# Antibody mutations against a DUF551 protein

The target was a DUF551 domain-containing protein from Blautia hansenii.

Target sequence: MNVLEKILEEIKEATFQEDAPIYMGDMEVDGYVRASRIEEIIRSHMDDGSKSDWIPCSERLPEKPVFGEDSYIVQTNNIITPFSAFWDGEEWTDVSDDKVKGVIAWQPLPKRYKGK

Starting antibody Fv, with heavy (H:) and light (L:) chains numbered sequentially: VH: QVQLLESGGKLVKPGGSLRLSCAASGFTFSKYYMIWIRQAPGKGLEWISYISSNEKTIIYADSLMGRFTISRDNAKNSLYLQMNSLRTEDTAVYYCAREEVVQIGWKLFRNQLEHWGQGTLVTVSS VL: DIVMTQSPLSLPVTPGEPASISCRSSQSVEDDDGYNYLEWYLQKPGQSPQLLIYLASNRASGVPDRFSGSGSGTDFTLKISRVEAEDAGVYYCMQQYNGPGTFGGGTKVEIK

A model of the two together, with the target as the first chain:
Amino acid sequence: MNVLEKILEEIKEATFQEDAPIYMGDMEVDGYVRASRIEEIIRSHMDDGSKSDWIPCSERLPEKPVFGEDSYIVQTNNIITPFSAFWDGEEWTDVSDDKVKGVIAWQPLPKRYKGK
Amino acid sequence: QVQLLESGGKLVKPGGSLRLSCAASGFTFSKYYMIWIRQAPGKGLEWISYISSNEKTIIYADSLMGRFTISRDNAKNSLYLQMNSLRTEDTAVYYCAREEVVQIGWKLFRNQLEHWGQGTLVTVSS
Amino acid sequence: DIVMTQSPLSLPVTPGEPASISCRSSQSVEDDDGYNYLEWYLQKPGQSPQLLIYLASNRASGVPDRFSGSGSGTDFTLKISRVEAEDAGVYYCMQQYNGPGTFGGGTKVEIK
């Protein structure tokens, strides 16, 4: 089932229905759904699956950690393979605590599989 | 071979000051976070403070409230603990330790104390 | 600071028998990815502490497989499947999750 079909299915499921006819003004309709609910459904699928999660450093940097450092996946301008780095709110450092220069993009770590 | 050696522990009167040193060898000291831990005689371990490799992050245990200052000299491979306004309850063996980094998958961790010094005894007594 | 509470305080053990030590934290030490920032240390008589377990369940290098750690959130356990004479000493749990580190009060394991 493609993304559009899932969106339509969720809108149908969210559509309020009555045993008696429903009217919007003079027009009889077979149900209704709030516009905000449609927006929620569409937005929930905009992040579906396959999109790149890279965030350019020119757009934004990660938040300063509450304590110490957080881990992210980084892309530098001189190393093709992404790798893990710490972010302390000011600098990127690698596993050997060397400053990582030329970080152009970052992304959060993949979420763990939780099983559904 | 990683080696950490504390020094400077001695008898000091209450209200006095003392500076402890930790000399590091066998590794690139400037790349590691360092930690002080103490143990009062017959008591448990107490975490005191850590300092980042670049000196920008320093955290103290709340109980110390500005009496102790951690510092380092990366050119001399040395960690320091300046202790002021000493009290009898500061009597302890003071250890330095090196914090390790481990990677599991993409995630990095800093909180393993695999290498400890032998400790230096500070006695605060009239 | 997060308070770490260990039990028992003292644990006499006959060689070859199992031992179990409990550690409870006043707040969760589990991050959003499910990693628990809890370590176990052994201090043998007259020695500096040595790391046994990190991230709740991972054995440090050179630690025998008779040692195992488990637990999550606020409740953690260190088990020794068959205690040997060299296991005598004081065992400490320690957290360093979000703020200053803190140690538990210790569990003295004595060989009978």

All structures and outcomes were computed, and none was confirmed by experiment.

## Variant 1

H:N54R changed a CDR-H2 asparagine that only grazed the target's D88 and E91 (target residues carry no prefix). The predicted verdict was enhanced binding, and this became the working design. The arginine formed salt bridges with E91 and D97 and hydrogen-bonded to the D97 backbone, while H:K56 gained a bridge to D88. A long, positive side chain evidently suited this acidic patch.

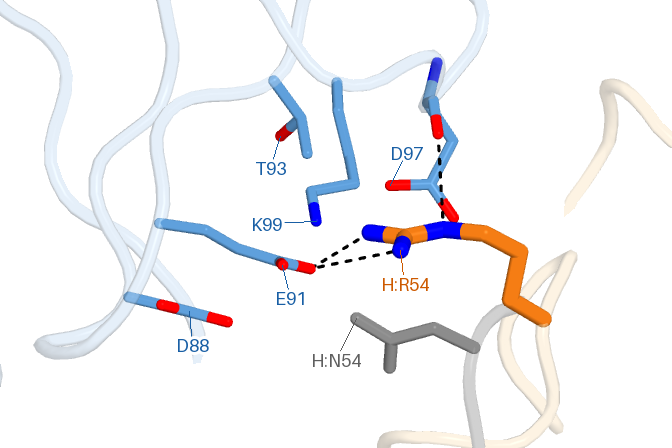
H:N54R near D88, E91 and D97, with the old side chain gray, the new one orange and target residues blue. The close-ups each come from a single predicted structure, whose polar contacts are dashed; the text goes by what most predictions agree on, which may be fewer bonds.

## Variant 2

H:S53R, H:R54Y and H:W106Q came together. H:S53 had hydrogen-bonded to D97, H:R54 had bridged E91 and D97, and H:W106, in CDR-H3, had rested on I73, F83 and P110. The working design was predicted to remain much the better binder. The variant could not be placed reliably; losing both a charge anchor and a large hydrophobic surface may explain why.

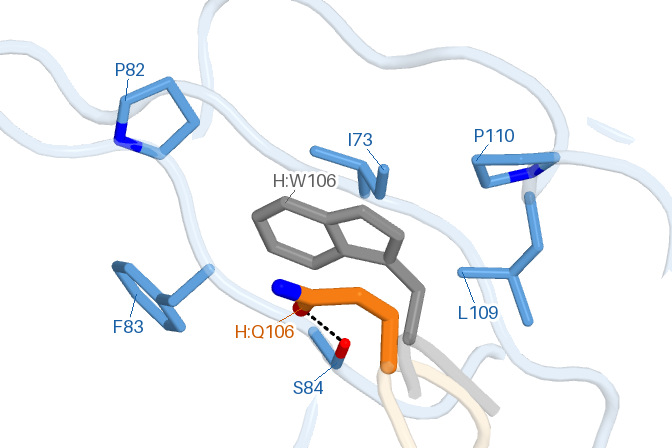
H:W106Q beside I73, F83 and P110.

## Variant 3

L:D33K in CDR-L1 and L:G99W in CDR-L3 replaced residues that merely brushed L109 and F67, respectively. Next to the working design, this variant was predicted to bind better, and both mutations were kept.

The lysine lay along L109 and K111, its backbone hydrogen-bonding to that of R112, and the tryptophan covered F67 and G68. L:E30 now bridged K114, L:Y35 met R112, H:W106 shifted from P110 to L109, and H:I59 left F67. Broader light-chain contact probably helped, though the credit could not be divided.

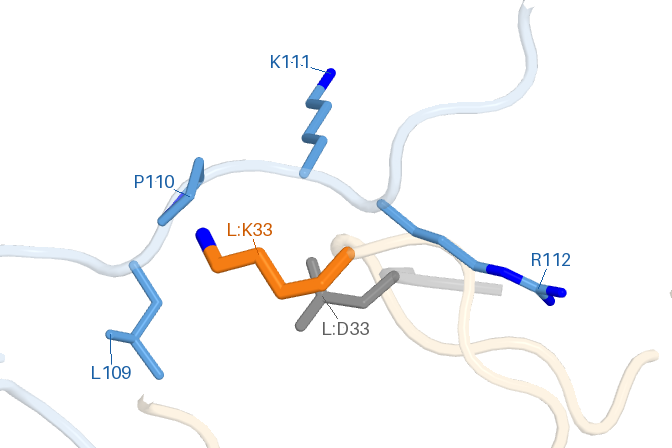
L:D33K alongside L109, K111 and R112.

## Variant 4

H:Y33K, H:K56Y and L:W99N replaced a CDR-H1 hydrogen bond donor to E69, a lysine bridging D88, E90 and E91, and the ring covering F67 and G68. Modelled affinity fell far below that of the working design. H:K33 bridged E69, but H:Y56 hardly reached E91 and L:N99 made no lasting contact. The new charge pair apparently could not repay the lost bridges and aromatic packing.

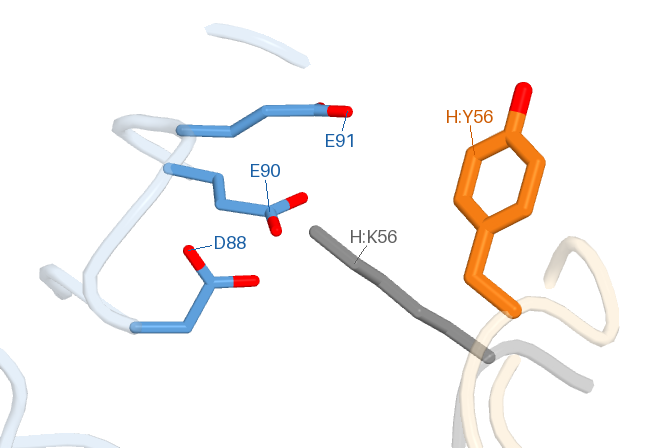
H:K56Y facing D88, E90 and E91.

## Variant 5

H:K31N altered a CDR-H1 lysine that touched S96 and bridged D98, while H:N111T and L:N36Y replaced asparagines with no persistent target contact. The prediction was stronger binding, and all three entered the working design.

H:N31 kept S96 but gave up D98, H:T111 remained out of contact, and H:S53 lost its hydrogen bond to D97. L:Y36 lay against K114 and hydrogen-bonded to it. Tyrosine can serve both the hydrocarbon stem and the polar tip of a lysine, making it a plausible but unproven source of the gain.

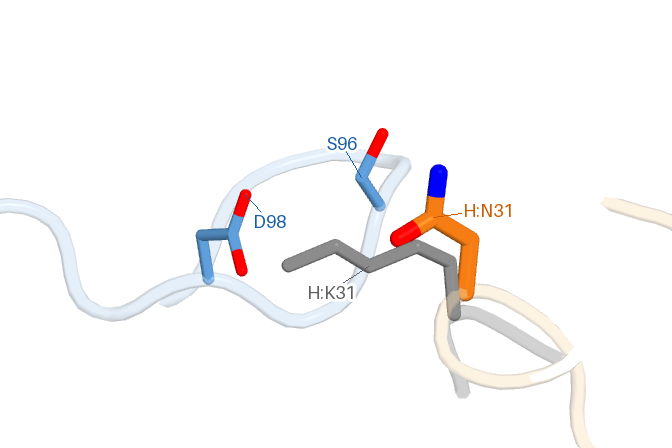
H:K31N near S96 and D98.

## Variant 6

H:N31K restored the lysine beside S96, and H:W106L shrank the residue spanning I73, P82, F83 and L109. The working design was expected to stay the better binder. The D98 bridge returned, and leucine kept I73, L109 and the backbone hydrogen bond to S84. However, it lost P82 and F83, and H:Q103 lost its bond to S84. Leucine was probably too small for this surface.

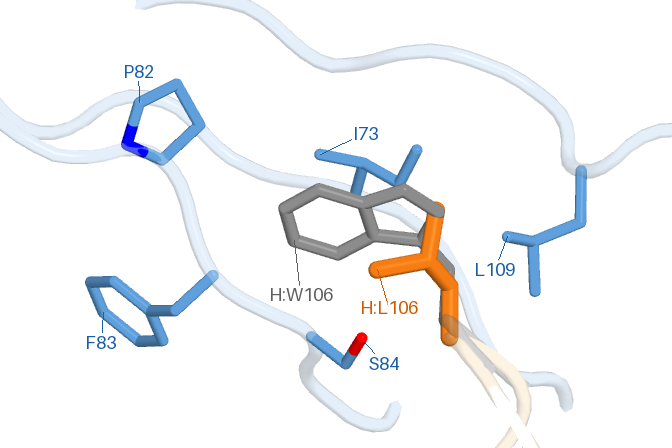
H:W106L among I73, P82, F83, S84 and L109.

## Variant 7

H:S53V, H:R110K and L:W99N were combined. The serine had touched D97, the CDR-H3 arginine had rested on F86 while bridging E69 and D97, and the tryptophan had covered F67 and G68. Compared with the working design, the variant was predicted to bind worse.

H:V53 added a backbone hydrogen bond to D97, but H:K110 no longer bridged that residue and L:N99 touched only F67. L:D32 also came close to the like-charged D70. Lysine may have been unable to span the acids as arginine's broad guanidinium group did.

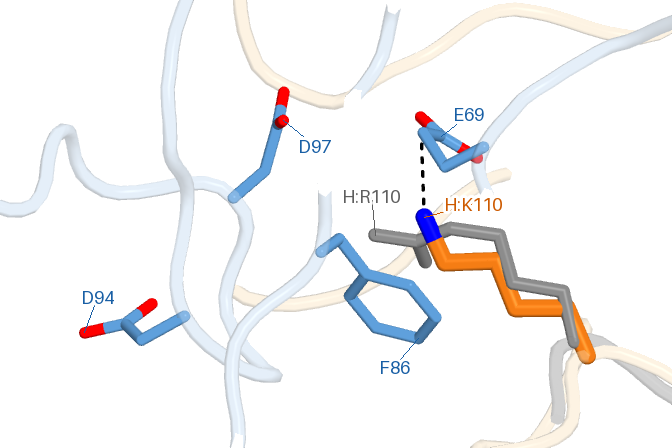
H:R110K amid E69, F86 and D97.

## Variant 8

H:R110L alone replaced the arginine linking E69, D97 and F86. Computed affinity declined steeply from the working design. Leucine retained F86 but could form no salt bridges, and L:W99 slipped off F67. Hydrophobic contact alone was evidently insufficient between these acids.

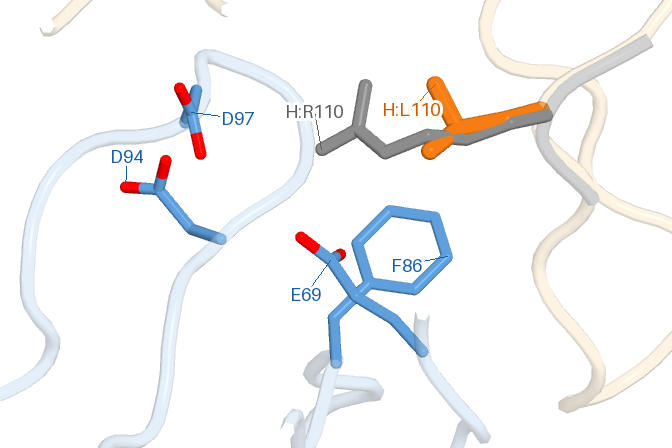
H:R110L with E69, F86 and D97.

## Variant 9

H:V101S changed a CDR-H3 valine nestled against F86 and V95. The call was a predicted reduction in binding. Serine stayed against V95 and hydrogen-bonded to its backbone, but lost F86. The nonpolar contact was apparently worth more than the added hydrogen bond.

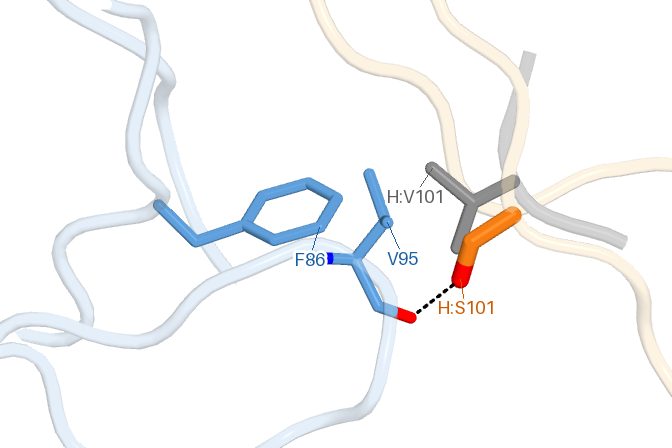
H:V101S next to F86 and V95.

## Variant 10

L:Y35N and L:N98S shortened residues lying against R112 and F67, respectively. The working design was expected to keep its advantage. L:S98 still touched F67, whereas L:N35 fell out of contact and L:Y36 no longer lay against K114. This pointed to weakened CDR-L1 packing as the likelier cause.

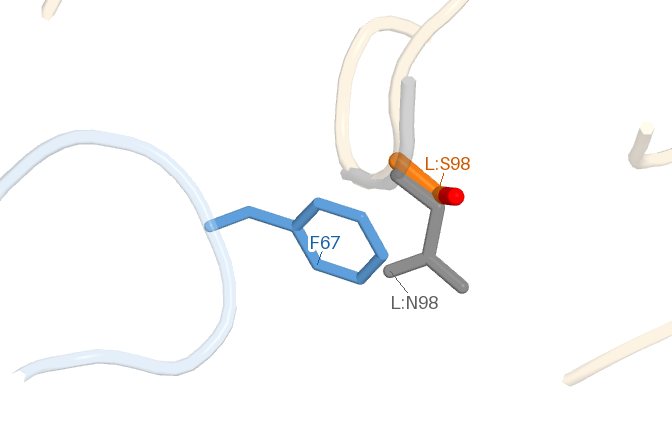
L:N98S beside F67.

## Variant 11

H:N31L and H:S53H altered the residues touching S96 and D97, respectively. Set against the working design, the variant was predicted to bind far worse. Leucine only skimmed V95 and S96. Histidine hydrogen-bonded to the S96 and D97 backbones, but H:R54 lost its salt bridges and H:Y33 its bond to E69. The bulkier ring may have displaced its neighbours.

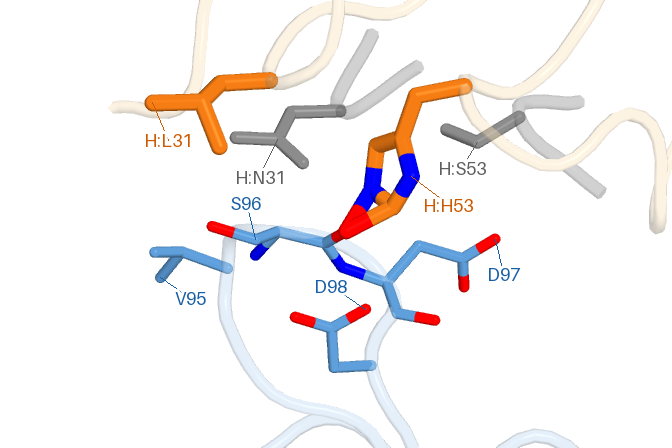
H:S53H and H:N31L around V95, S96 and D97.

## Variant 12

H:R110G removed the side chain that engaged E69, D97 and F86. Modelled affinity dropped far below the working design's, and no dependable binding arrangement emerged. Glycine offered neither charge nor packing and may also have loosened the loop, consistent with arginine being an anchor.

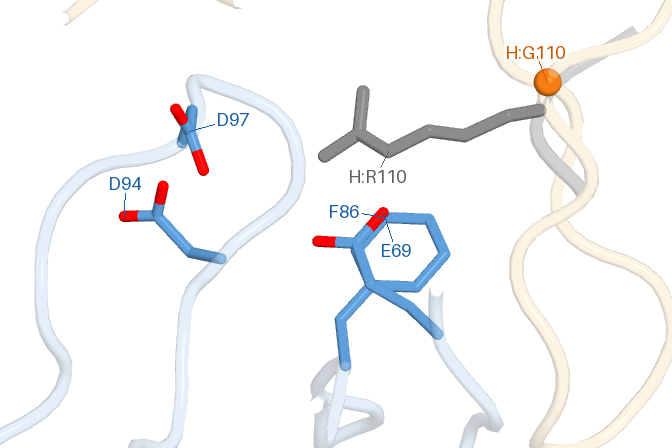
H:R110G laid onto the earlier design's pose, near E69, F86 and D97.

## Variant 13

L:Y35R and L:Y36K replaced the tyrosines lying against R112 and K114. The prediction was greatly reduced binding. The variant's position on the target was uncertain, but positive side chains facing these basic residues would probably be repelled.

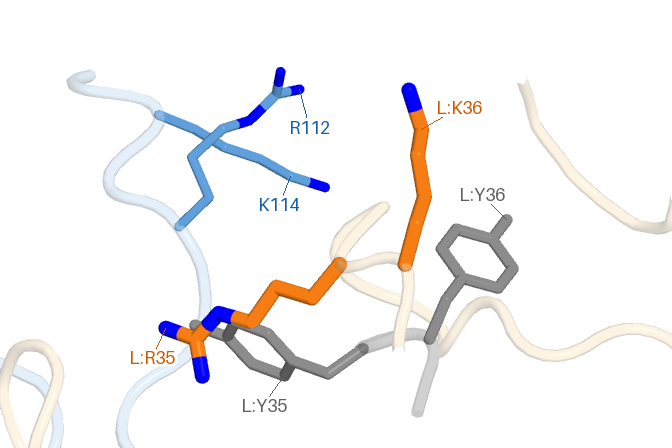
L:Y35R and L:Y36K opposite R112 and K114.

## Variant 14

H:L108G removed a CDR-H3 side chain seated among S71, S84, A85, F86 and V95, and L:S57A changed a CDR-L2 serine that scarcely reached R112. The working design was expected to remain far stronger. No trustworthy complex was obtained. Given the leucine's extensive packing, its loss was the more likely cause.

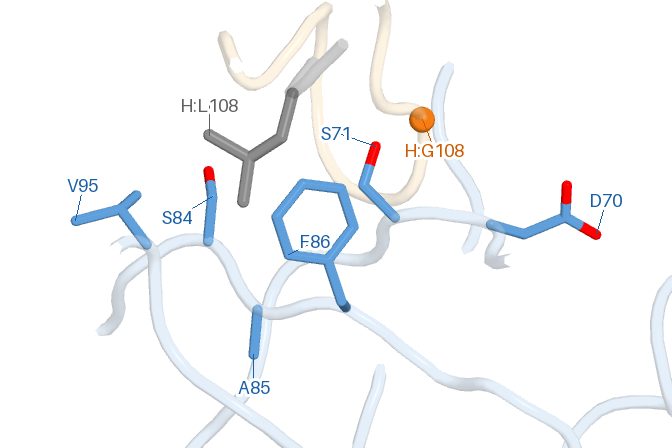
H:L108G laid onto the earlier design's pose, among S71, S84, A85, F86 and V95.

## Variant 15

H:Y33I, H:R54G and L:W99I replaced the tyrosine hydrogen-bonding to E69 and D97, the arginine bridging E91 and D97, and the tryptophan over F67 and G68. Beside the working design, the variant was predicted to bind much worse. H:I33 only grazed D97, H:G54 lost contact, L:I99 kept just F67, and H:K56 released E90. Stripping polar partners from the acidic patch probably accounted for much of this.

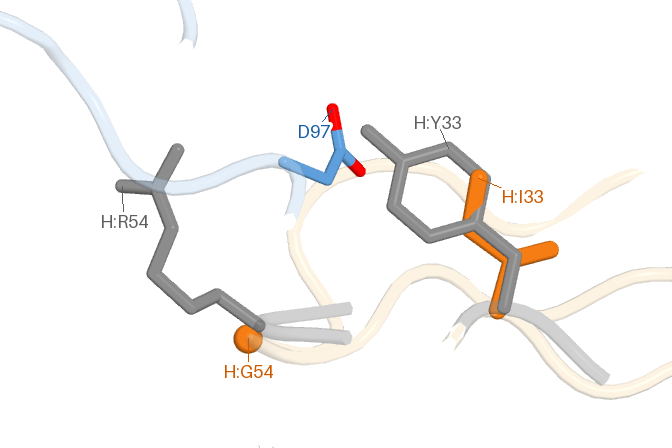
H:R54G and H:Y33I near D97, with the old binder laid onto the new pose.

## Variant 16

H:F109Y altered a CDR-H3 residue at the fringe of F86, and L:Y35R replaced the ring against R112. Computed affinity fell sharply relative to the working design. H:Y109 remained peripheral, while L:R35 found no stable partner. L:E30 lost K114, and L:K33 no longer lay along L109 and K111. As in variant 13, charge repulsion may have unsettled CDR-L1.

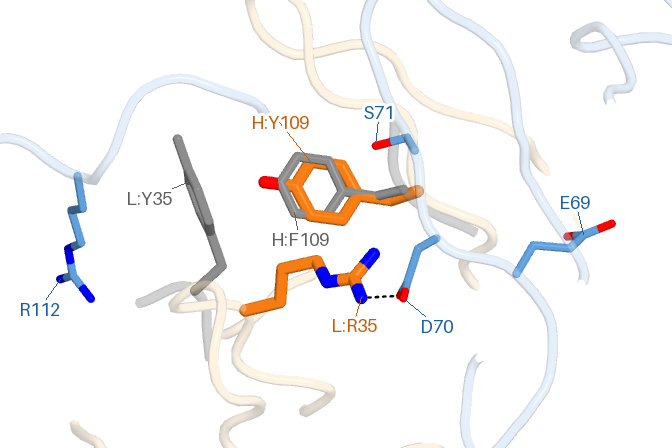
L:Y35R and H:F109Y, with E69, D70, S71 and R112.

## Variant 17

H:R54K replaced the arginine bridging E91 and D97, and L:K33W the lysine running along L109, K111 and R112. The predicted verdict was much weaker binding. H:K54 bridged D98 instead, and L:W33 retained only L109, while L:E30 lost K114. Keeping the charge at H:54 did not preserve its partners, although either mutation could have driven the decline.

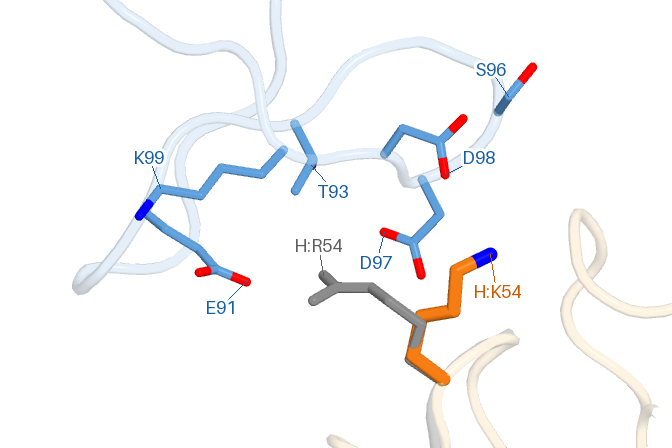
H:R54K near E91, D97 and D98.

## The final design and what the target favored

Variant 5 was the best design overall. It carried H:K31N, H:N54R, H:N111T, L:D33K, L:N36Y and L:G99W, and was predicted to bind far better than the start, with a confidently modelled interface.

Final sequence: VH: QVQLLESGGKLVKPGGSLRLSCAASGFTFSNYYMIWIRQAPGKGLEWISYISSREKTIIYADSLMGRFTISRDNAKNSLYLQMNSLRTEDTAVYYCAREEVVQIGWKLFRTQLEHWGQGTLVTVSS VL: DIVMTQSPLSLPVTPGEPASISCRSSQSVEDDKGYYYLEWYLQKPGQSPQLLIYLASNRASGVPDRFSGSGSGTDFTLKISRVEAEDAGVYYCMQQYNWPGTFGGGTKVEIK

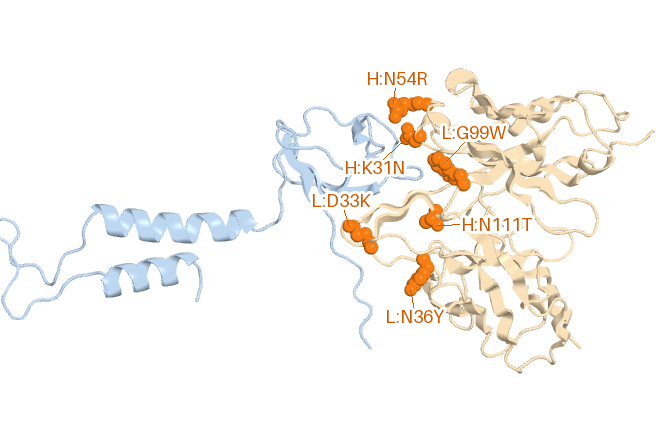
The final complex, with the target pale blue, the binder pale orange and side chains that differ from the start as orange spheres.

The predictions favored positive side chains against the target's acids: H:R110 for E69 and D97, H:R54 for E91 and D97, and H:K56 for D88, E90 and E91, supported by hydrogen bonds from H:Y33. The arginines had the firmest evidence, from single mutations. The bridge from H:31 to D98 appeared dispensable.

They also favored well-filled nonpolar contacts from CDR-H3: valine at H:101 against F86 and V95, leucine at H:108 over S84 to F86, and tryptophan at H:106 across I73, P82, F83 and L109. On the light chain, the preferred set was L:W99 over F67 and G68, L:K33 along L109 to R112, and tyrosines at L:35 and L:36 against R112 and K114, although these were only tested in combinations.

The predictions argued against shrinking the hydrophobic anchors or replacing H:R110, and, less directly, against lysine or neutral residues at H:54, bulk at H:53, and positive charge at L:35 or L:36. A new hydrogen bond or salt bridge generally did not pay when established contacts were lost with it.